A tryptophan on a helix of the target, a protein containing the C-terminal domain of ribosomal protein bL12, marked the site chosen for a 94-residue minibinder. Around it lay leucines, a valine and two lysines. All structures and outcomes described here were computed, and no affinity was measured.

Target sequence: MEGEYFALVCDGVPILVVLTDTGPNLLEAVKVVSRHTGLSLWHSKLLLGDLPATLLDDVTGDRAERLITDLRTVGAAAEIRYR

Starting binder: SELVVEVPVDDAVLLLDEAIDKAERELGAGPLLVTMEIVATGKTIGPGIISDPKNAEEERTRIMDSFERKLRAELEADENGTLKGSLIRITVAN

Backbone model:
Amino acid sequence: MEGEYFALVCDGVPILVVLTDTGPNLLEAVKVVSRHTGLSLWHSKLLLGDLPATLLDDVTGDRAERLITDLRTVGAAAEIRYR
Amino acid sequence: SELVVEVPVDDAVLLLDEAIDKAERELGAGPLLVTMEIVATGKTIGPGIISDPKNAEEERTRIMDSFERKLRAELEADENGTLKGSLIRITVAN
Repeated sequence: MEGEYFALVCDGVPILVVLTDTGPNLLEAVKVVSRHTGLSLWHSKLLLGDLPATLLDDVTGDRAERLITDLRTVGAAAEIRYR
Repeated sequence: SELVVEVPVDDAVLLLDEAIDKAERELGAGPLLVTMEIVATGKTIGPGIISDPKNAEEERTRIMDSFERKLRAELEADENGTLKGSLIRITVAN
């Protein structure tokens, strides 16, 4: 299912961003998550205490890539998943 | 007895949680009184009280949510930008 046609059909498929590793700097990862999700810092920290954690649901690829990029700069790891 | 730290405003909420954890380890049994002070203005947030070990997680969540909301409101009301460079003095005492 990896052909060019499949890629075009999947443009409308909901995208998830899932955090798999908070990395060595939890405080900075929590700040990144809070900024991108709108959750409070405290609730973002609670969310990151239960991995894997869905950070964004039904978002654009651009928004997903920005979050993943910011997480990588602080040593965290997240991935895109499709529902 | 008490634990006092001064931290940058941007880190205050998450370091409040760590300060409470540290105070629980270092100050022994008993209720903890939690306060933040905005050093630039002298304005205080709190006190919050953690009094019951069986309900400490709920009490901590309530304090964390309340203090974060109030600090954010102070930052949003800061027309002159005075608070950007401020330190926050966190005190946890018993």

The binder met the target with two helices. On the first, Val13 and Leu14 lay against target Leu41, while Asp11 and Asp17 paired with target Lys31 and Lys45. On the second, Arg60, Thr61, Met64 and Glu68 gathered around target Trp42. Each step altered the best design so far, called the parent.

The first step combined L15H and D17L, and the variant was predicted to bind far less strongly than the parent. On the binder's first helix, Leu15 had grazed target Leu27, while Asp17 had rested on Trp42 and formed a salt bridge with Lys45. Leucine could not keep that charge pair, but the variant had no reliable pose and the two changes could not be judged separately.

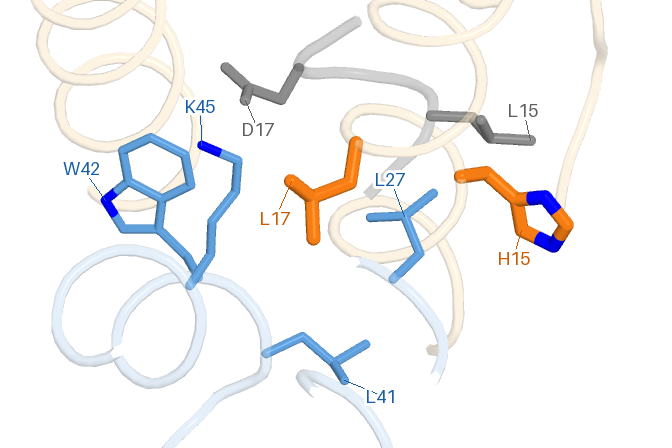
D17L and L15H near target Leu27, Leu41, Trp42 and Lys45, with old side chains gray, new ones orange and target residues blue. Dashes in these pictures mark polar contacts in a single prediction; the discussion ignores those that don't recur across predictions.

With D17Y alone, modelled binding seemed weaker than the parent's. Tyrosine might in principle stack against target Trp42, but it offered Lys45 no negative charge, and no dependable pose emerged. The small, acidic aspartate evidently suited this spot better.

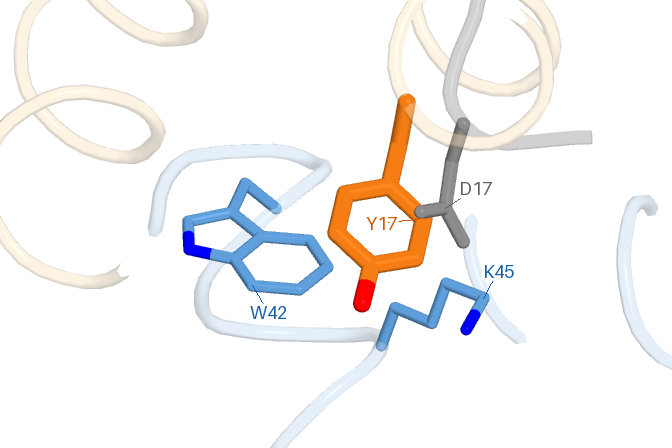
D17Y beside target Trp42 and Lys45.

For L14S with M64I, the predicted interface was much poorer. Binder Leu14 had nestled among target Leu27, Val30, Leu41 and Lys45, and Met64 had leaned on Trp42. Serine removed most of a hydrophobic side chain, and isoleucine replaced a flexible one with a branched one. Either could have left the placement of the binder uncertain, as it now was.

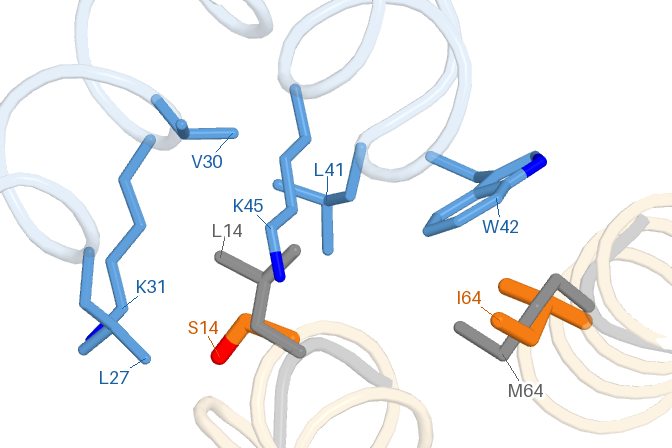
L14S and M64I laid onto the earlier pose, with target Leu27, Val30, Leu41, Trp42 and Lys45.

E68D left the binder much weaker in the prediction. From the second helix, Glu68 had touched target Ser40 and Leu41 and hydrogen-bonded to the backbone of Leu41 and Trp42. Aspartate kept the charge but was one carbon shorter, probably too short to reach that backbone. The variant could not be placed with confidence.

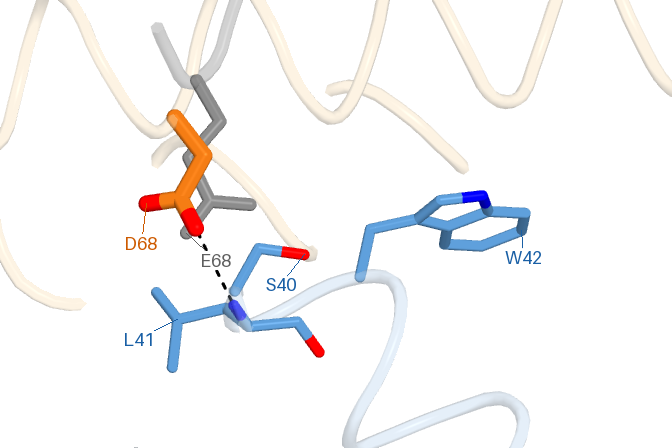
E68D near target Ser40, Leu41 and Trp42.

According to the model, E68Q sharply decreased binding, and its pose was also unreliable. Glutamine kept the length but gave up the charge. Backbone NH groups at the start of a helix, as here on the target, are good partners for a carboxylate. Together, the two variants suggested that binder position 68 needed both reach and charge.

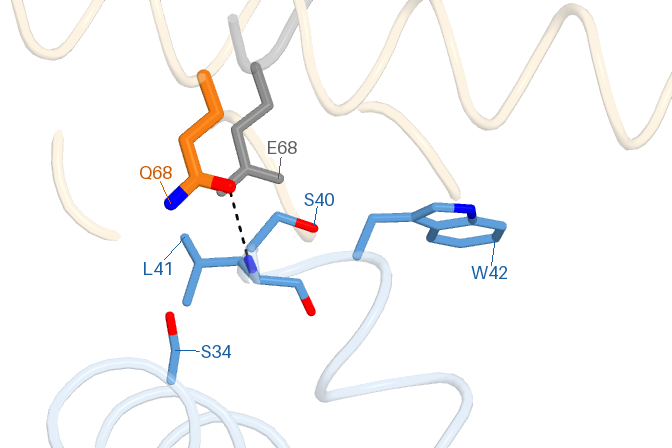
E68Q with target Ser34, Ser40, Leu41 and Trp42.

Next came R60W with I88V, a variant computed to bind more strongly than the parent. Binder Trp60 lay against target Trp42, as arginine had, while residue 88, on a strand, made no lasting target contact in either form. Elsewhere, binder Asp11 gained contact with Leu27, and Leu14 touched Lys31 and hydrogen-bonded through its backbone to Lys45. Hydrogen bonds from binder Asp65 to His43 and from Glu68 to the Trp42 backbone disappeared. Neither change could be credited alone, and both passed into the new parent.

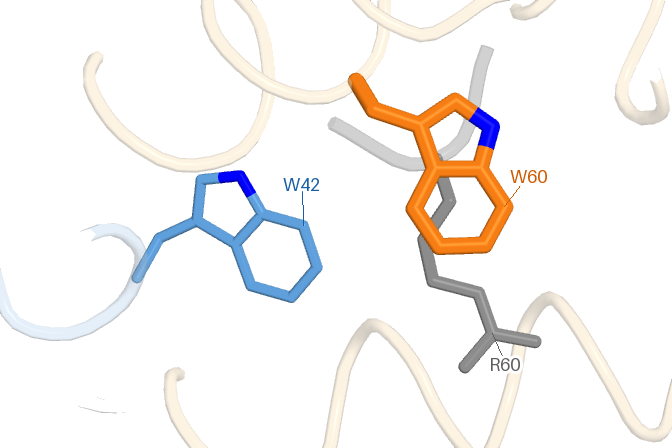
R60W beside target Trp42.

The pairing of D17L and E68F appeared in the model to bind far more weakly. Hydrophobic side chains replaced two binder carboxylates, one paired with target Lys45 and the other bonded to the Leu41 backbone. No convincing pose remained, consistent with the earlier losses at both positions.

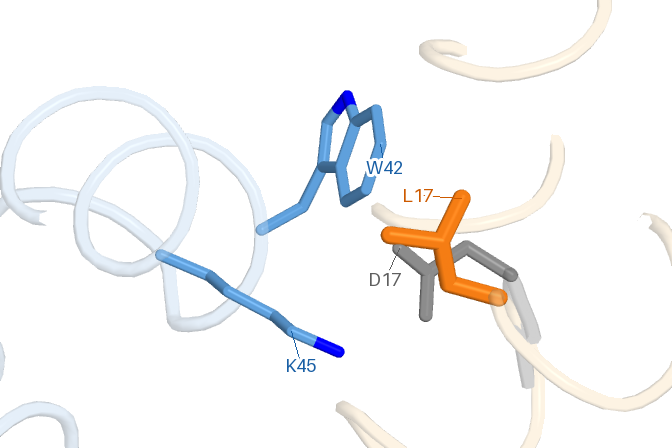
D17L laid onto the earlier pose, beside target Trp42 and Lys45.

The interface predicted for D17K with T61N was far worse than the parent's. Lysine put a positive charge where binder Asp17 had paired with target Lys45, inviting repulsion. Thr61 had hydrogen-bonded to Trp42 and touched both it and His43. Without a trustworthy pose, it was unclear whether asparagine could do the same.

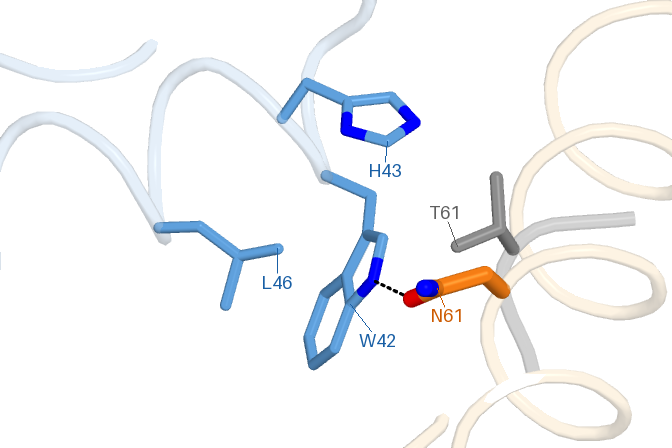
T61N near target Trp42, His43 and Leu46.

D11E with M64Y made for a weaker predicted binder. Like the aspartate before it, binder Glu11 touched target Leu27, paired with Lys31 and sat near the like charge of Glu28. Tyr64 took methionine's place against Trp42, and binder Asp10 even added a salt bridge to Lys31. These contacts did not explain the decline.

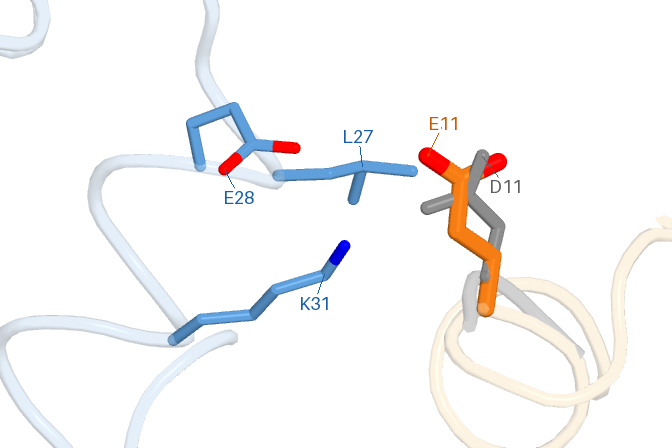
D11E among target Leu27, Glu28 and Lys31.

In the calculation, L15Q greatly reduced binding. Binder Leu15 had packed against target Leu27 in this parent, and with glutamine the complex had no well-defined arrangement. A polar amide was presumably a poor cover for a leucine, as the earlier histidine may also have been.

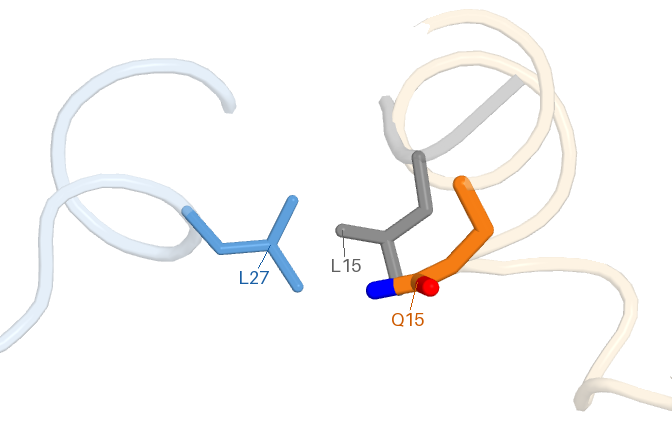
L15Q beside target Leu27.

When L14I accompanied L15Q, predicted binding was again far below the parent's, with no reliable pose. Isoleucine kept the hydrophobic character of binder Leu14 but branched nearer the backbone, which might alter its fit against target Val30 and Leu41. Since L15Q had caused a large loss by itself, this step said little about isoleucine.

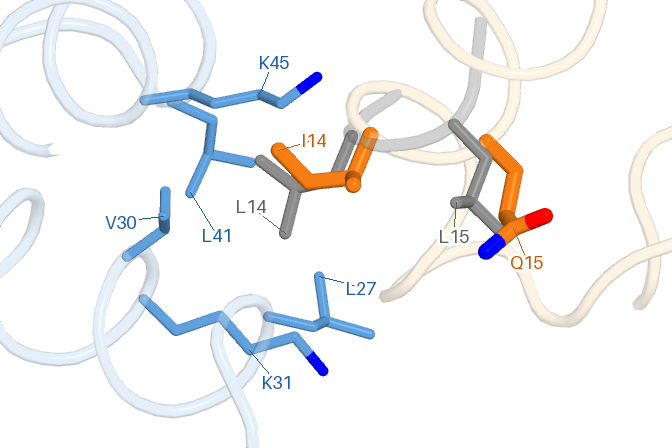
L14I and L15Q with target Leu27, Val30, Lys31, Leu41 and Lys45.

The T61D variant seemed, by computation, to bind more strongly than the parent. Binder Asp61 retained threonine's hydrogen bond to target Trp42, although it no longer packed against Trp42 or His43. A carboxylate may have been the better acceptor for the indole NH, making the quality of one bond worth more than the lost packing. This variant became the parent.

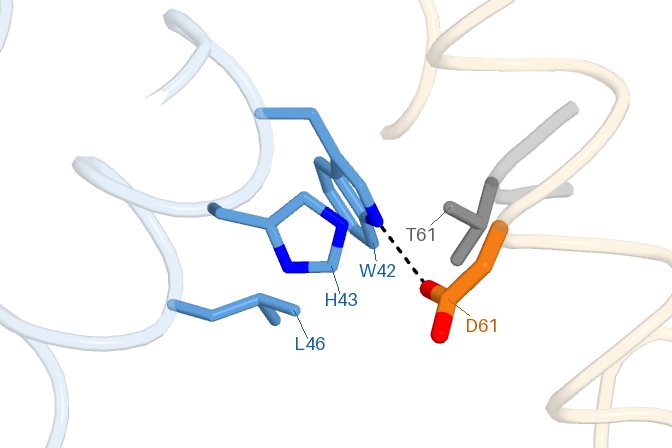
T61D near target Trp42, His43 and Leu46.

For L14Q with D17N, the computed interface was much worse. Glutamine brought a polar group into the target's hydrophobic patch around Leu27, Val30 and Leu41, and asparagine kept the shape of binder Asp17 without its charge for Lys45. The pose was uncertain, and either change could have been responsible.

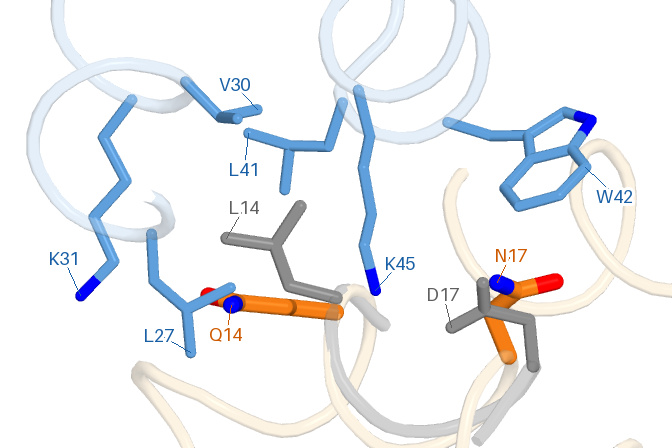
L14Q and D17N laid onto the earlier pose, with target Leu27, Val30, Leu41, Trp42 and Lys45.

D11N with E18Y yielded a far weaker binder in the model. Binder Asn11 still touched target Leu27 and no longer set a negative charge near Glu28, but its salt bridge to Lys31 became a hydrogen bond. Binder Glu18, on the same helix, had paired with Lys45 in the parent, whereas tyrosine found no consistent partner. Losing two charge pairs probably outweighed any relief from repulsion.

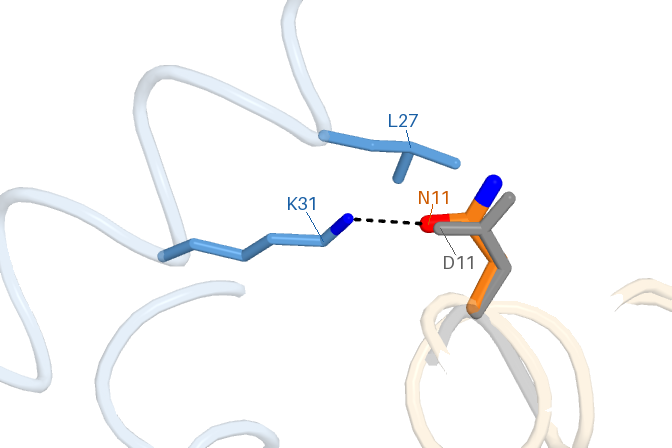
D11N beside target Leu27 and Lys31.

According to the prediction, D17R with D61Y strongly decreased binding. Binder Arg17 kept neither of aspartate's contacts with target Trp42 and Lys45, and Tyr61 rested on Trp42 without hydrogen-bonding to it. Binder Val13 also lost contact with Leu41, and Asp65 lost a hydrogen bond it had acquired to Ser40. Larger side chains apparently could not stand in for the two carboxylates, though their separate costs were unknown.

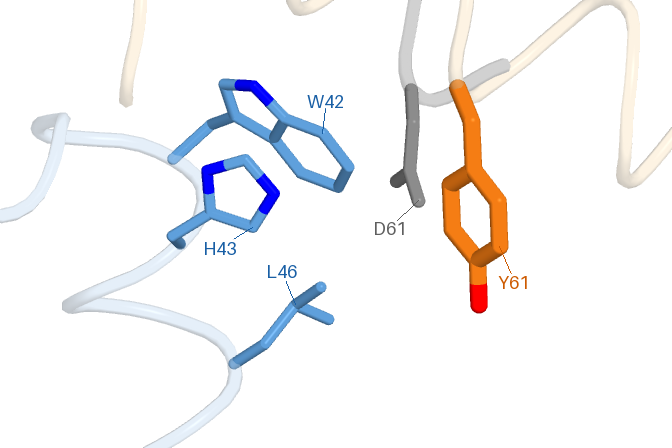
D61Y near target Trp42, His43 and Leu46.

The G85N variant was expected to bind about as strongly as the parent. This position lay in a binder loop, and neither glycine nor asparagine made sustained contact with the target. The change was not carried forward.

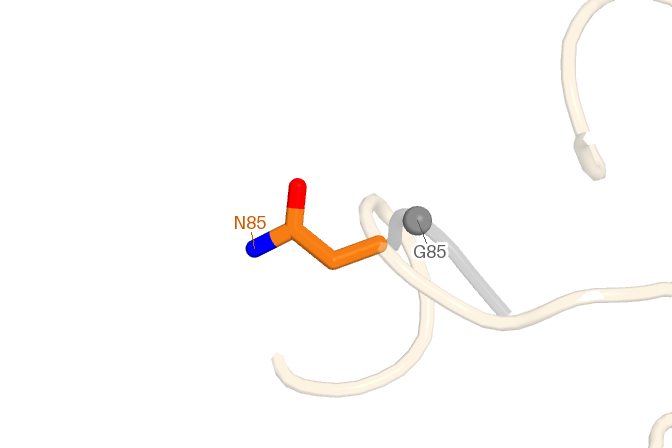
G85N, with no target residue near enough to be drawn.

With L14R, modelled binding looked far weaker. Binder Leu14 had touched target Leu27, Val30, Lys31, Leu41 and Lys45. Arginine brought a long, positive side chain to a hydrophobic patch flanked by lysines, and no credible pose was found. This single change supported a need for leucine that the paired changes had only suggested.

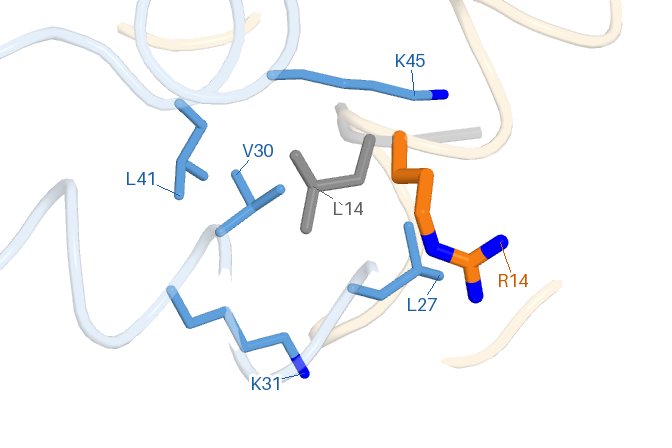
L14R laid onto the earlier pose, among target Leu27, Val30, Lys31, Leu41 and Lys45.

For W60R with K70S, the predicted interface was far better than the parent's. The restored binder Arg60 only brushed target Trp42, and position 70, also on the second helix, had no steady target contact before or after. Binder Asp17 gained packing against Lys45, while Asp65 lost its bond to Ser40. These small shifts did not account for so large a gain, and neither change was tested alone. Both were kept, showing that tryptophan at position 60 was not essential.

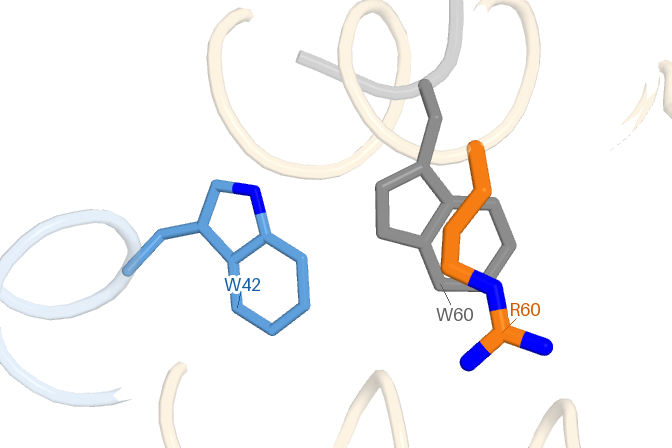
W60R beside target Trp42.

That variant was the best design overall. It differed from the start by T61D, K70S and I88V, was predicted to bind far better, and had a confidently modelled interface.

Final binder: SELVVEVPVDDAVLLLDEAIDKAERELGAGPLLVTMEIVATGKTIGPGIISDPKNAEEERDRIMDSFERSLRAELEADENGTLKGSLVRITVAN

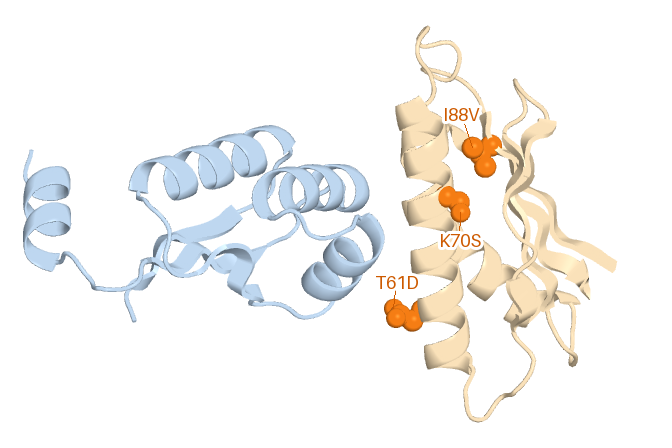
The whole final complex, with the target pale blue, the binder pale orange and side chains that differ from the start as orange spheres.

The predictions favored a hydrophobic center bordered by acidic side chains. On the binder's first helix, Leu14 filled the patch formed by target Leu27, Val30 and Leu41, supported by Val13 against Leu41 and Leu15 against Leu27. Binder Asp11 paired with target Lys31, and Asp17 and Glu18 with Lys45. On the second helix, the favored design presented Asp61 to hydrogen-bond with target Trp42, Met64 to pack against it, Asp65 to bond with His43, and a full-length Glu68 to reach the backbone of Leu41 and Trp42.

The models argued against polar or charged residues at binder positions 14 and 15, against giving up the acid at 17, and against shortening or neutralizing Glu68. Added aromatic bulk near target Trp42 brought no dependable benefit, and the better-supported choice there was a well-placed carboxylate.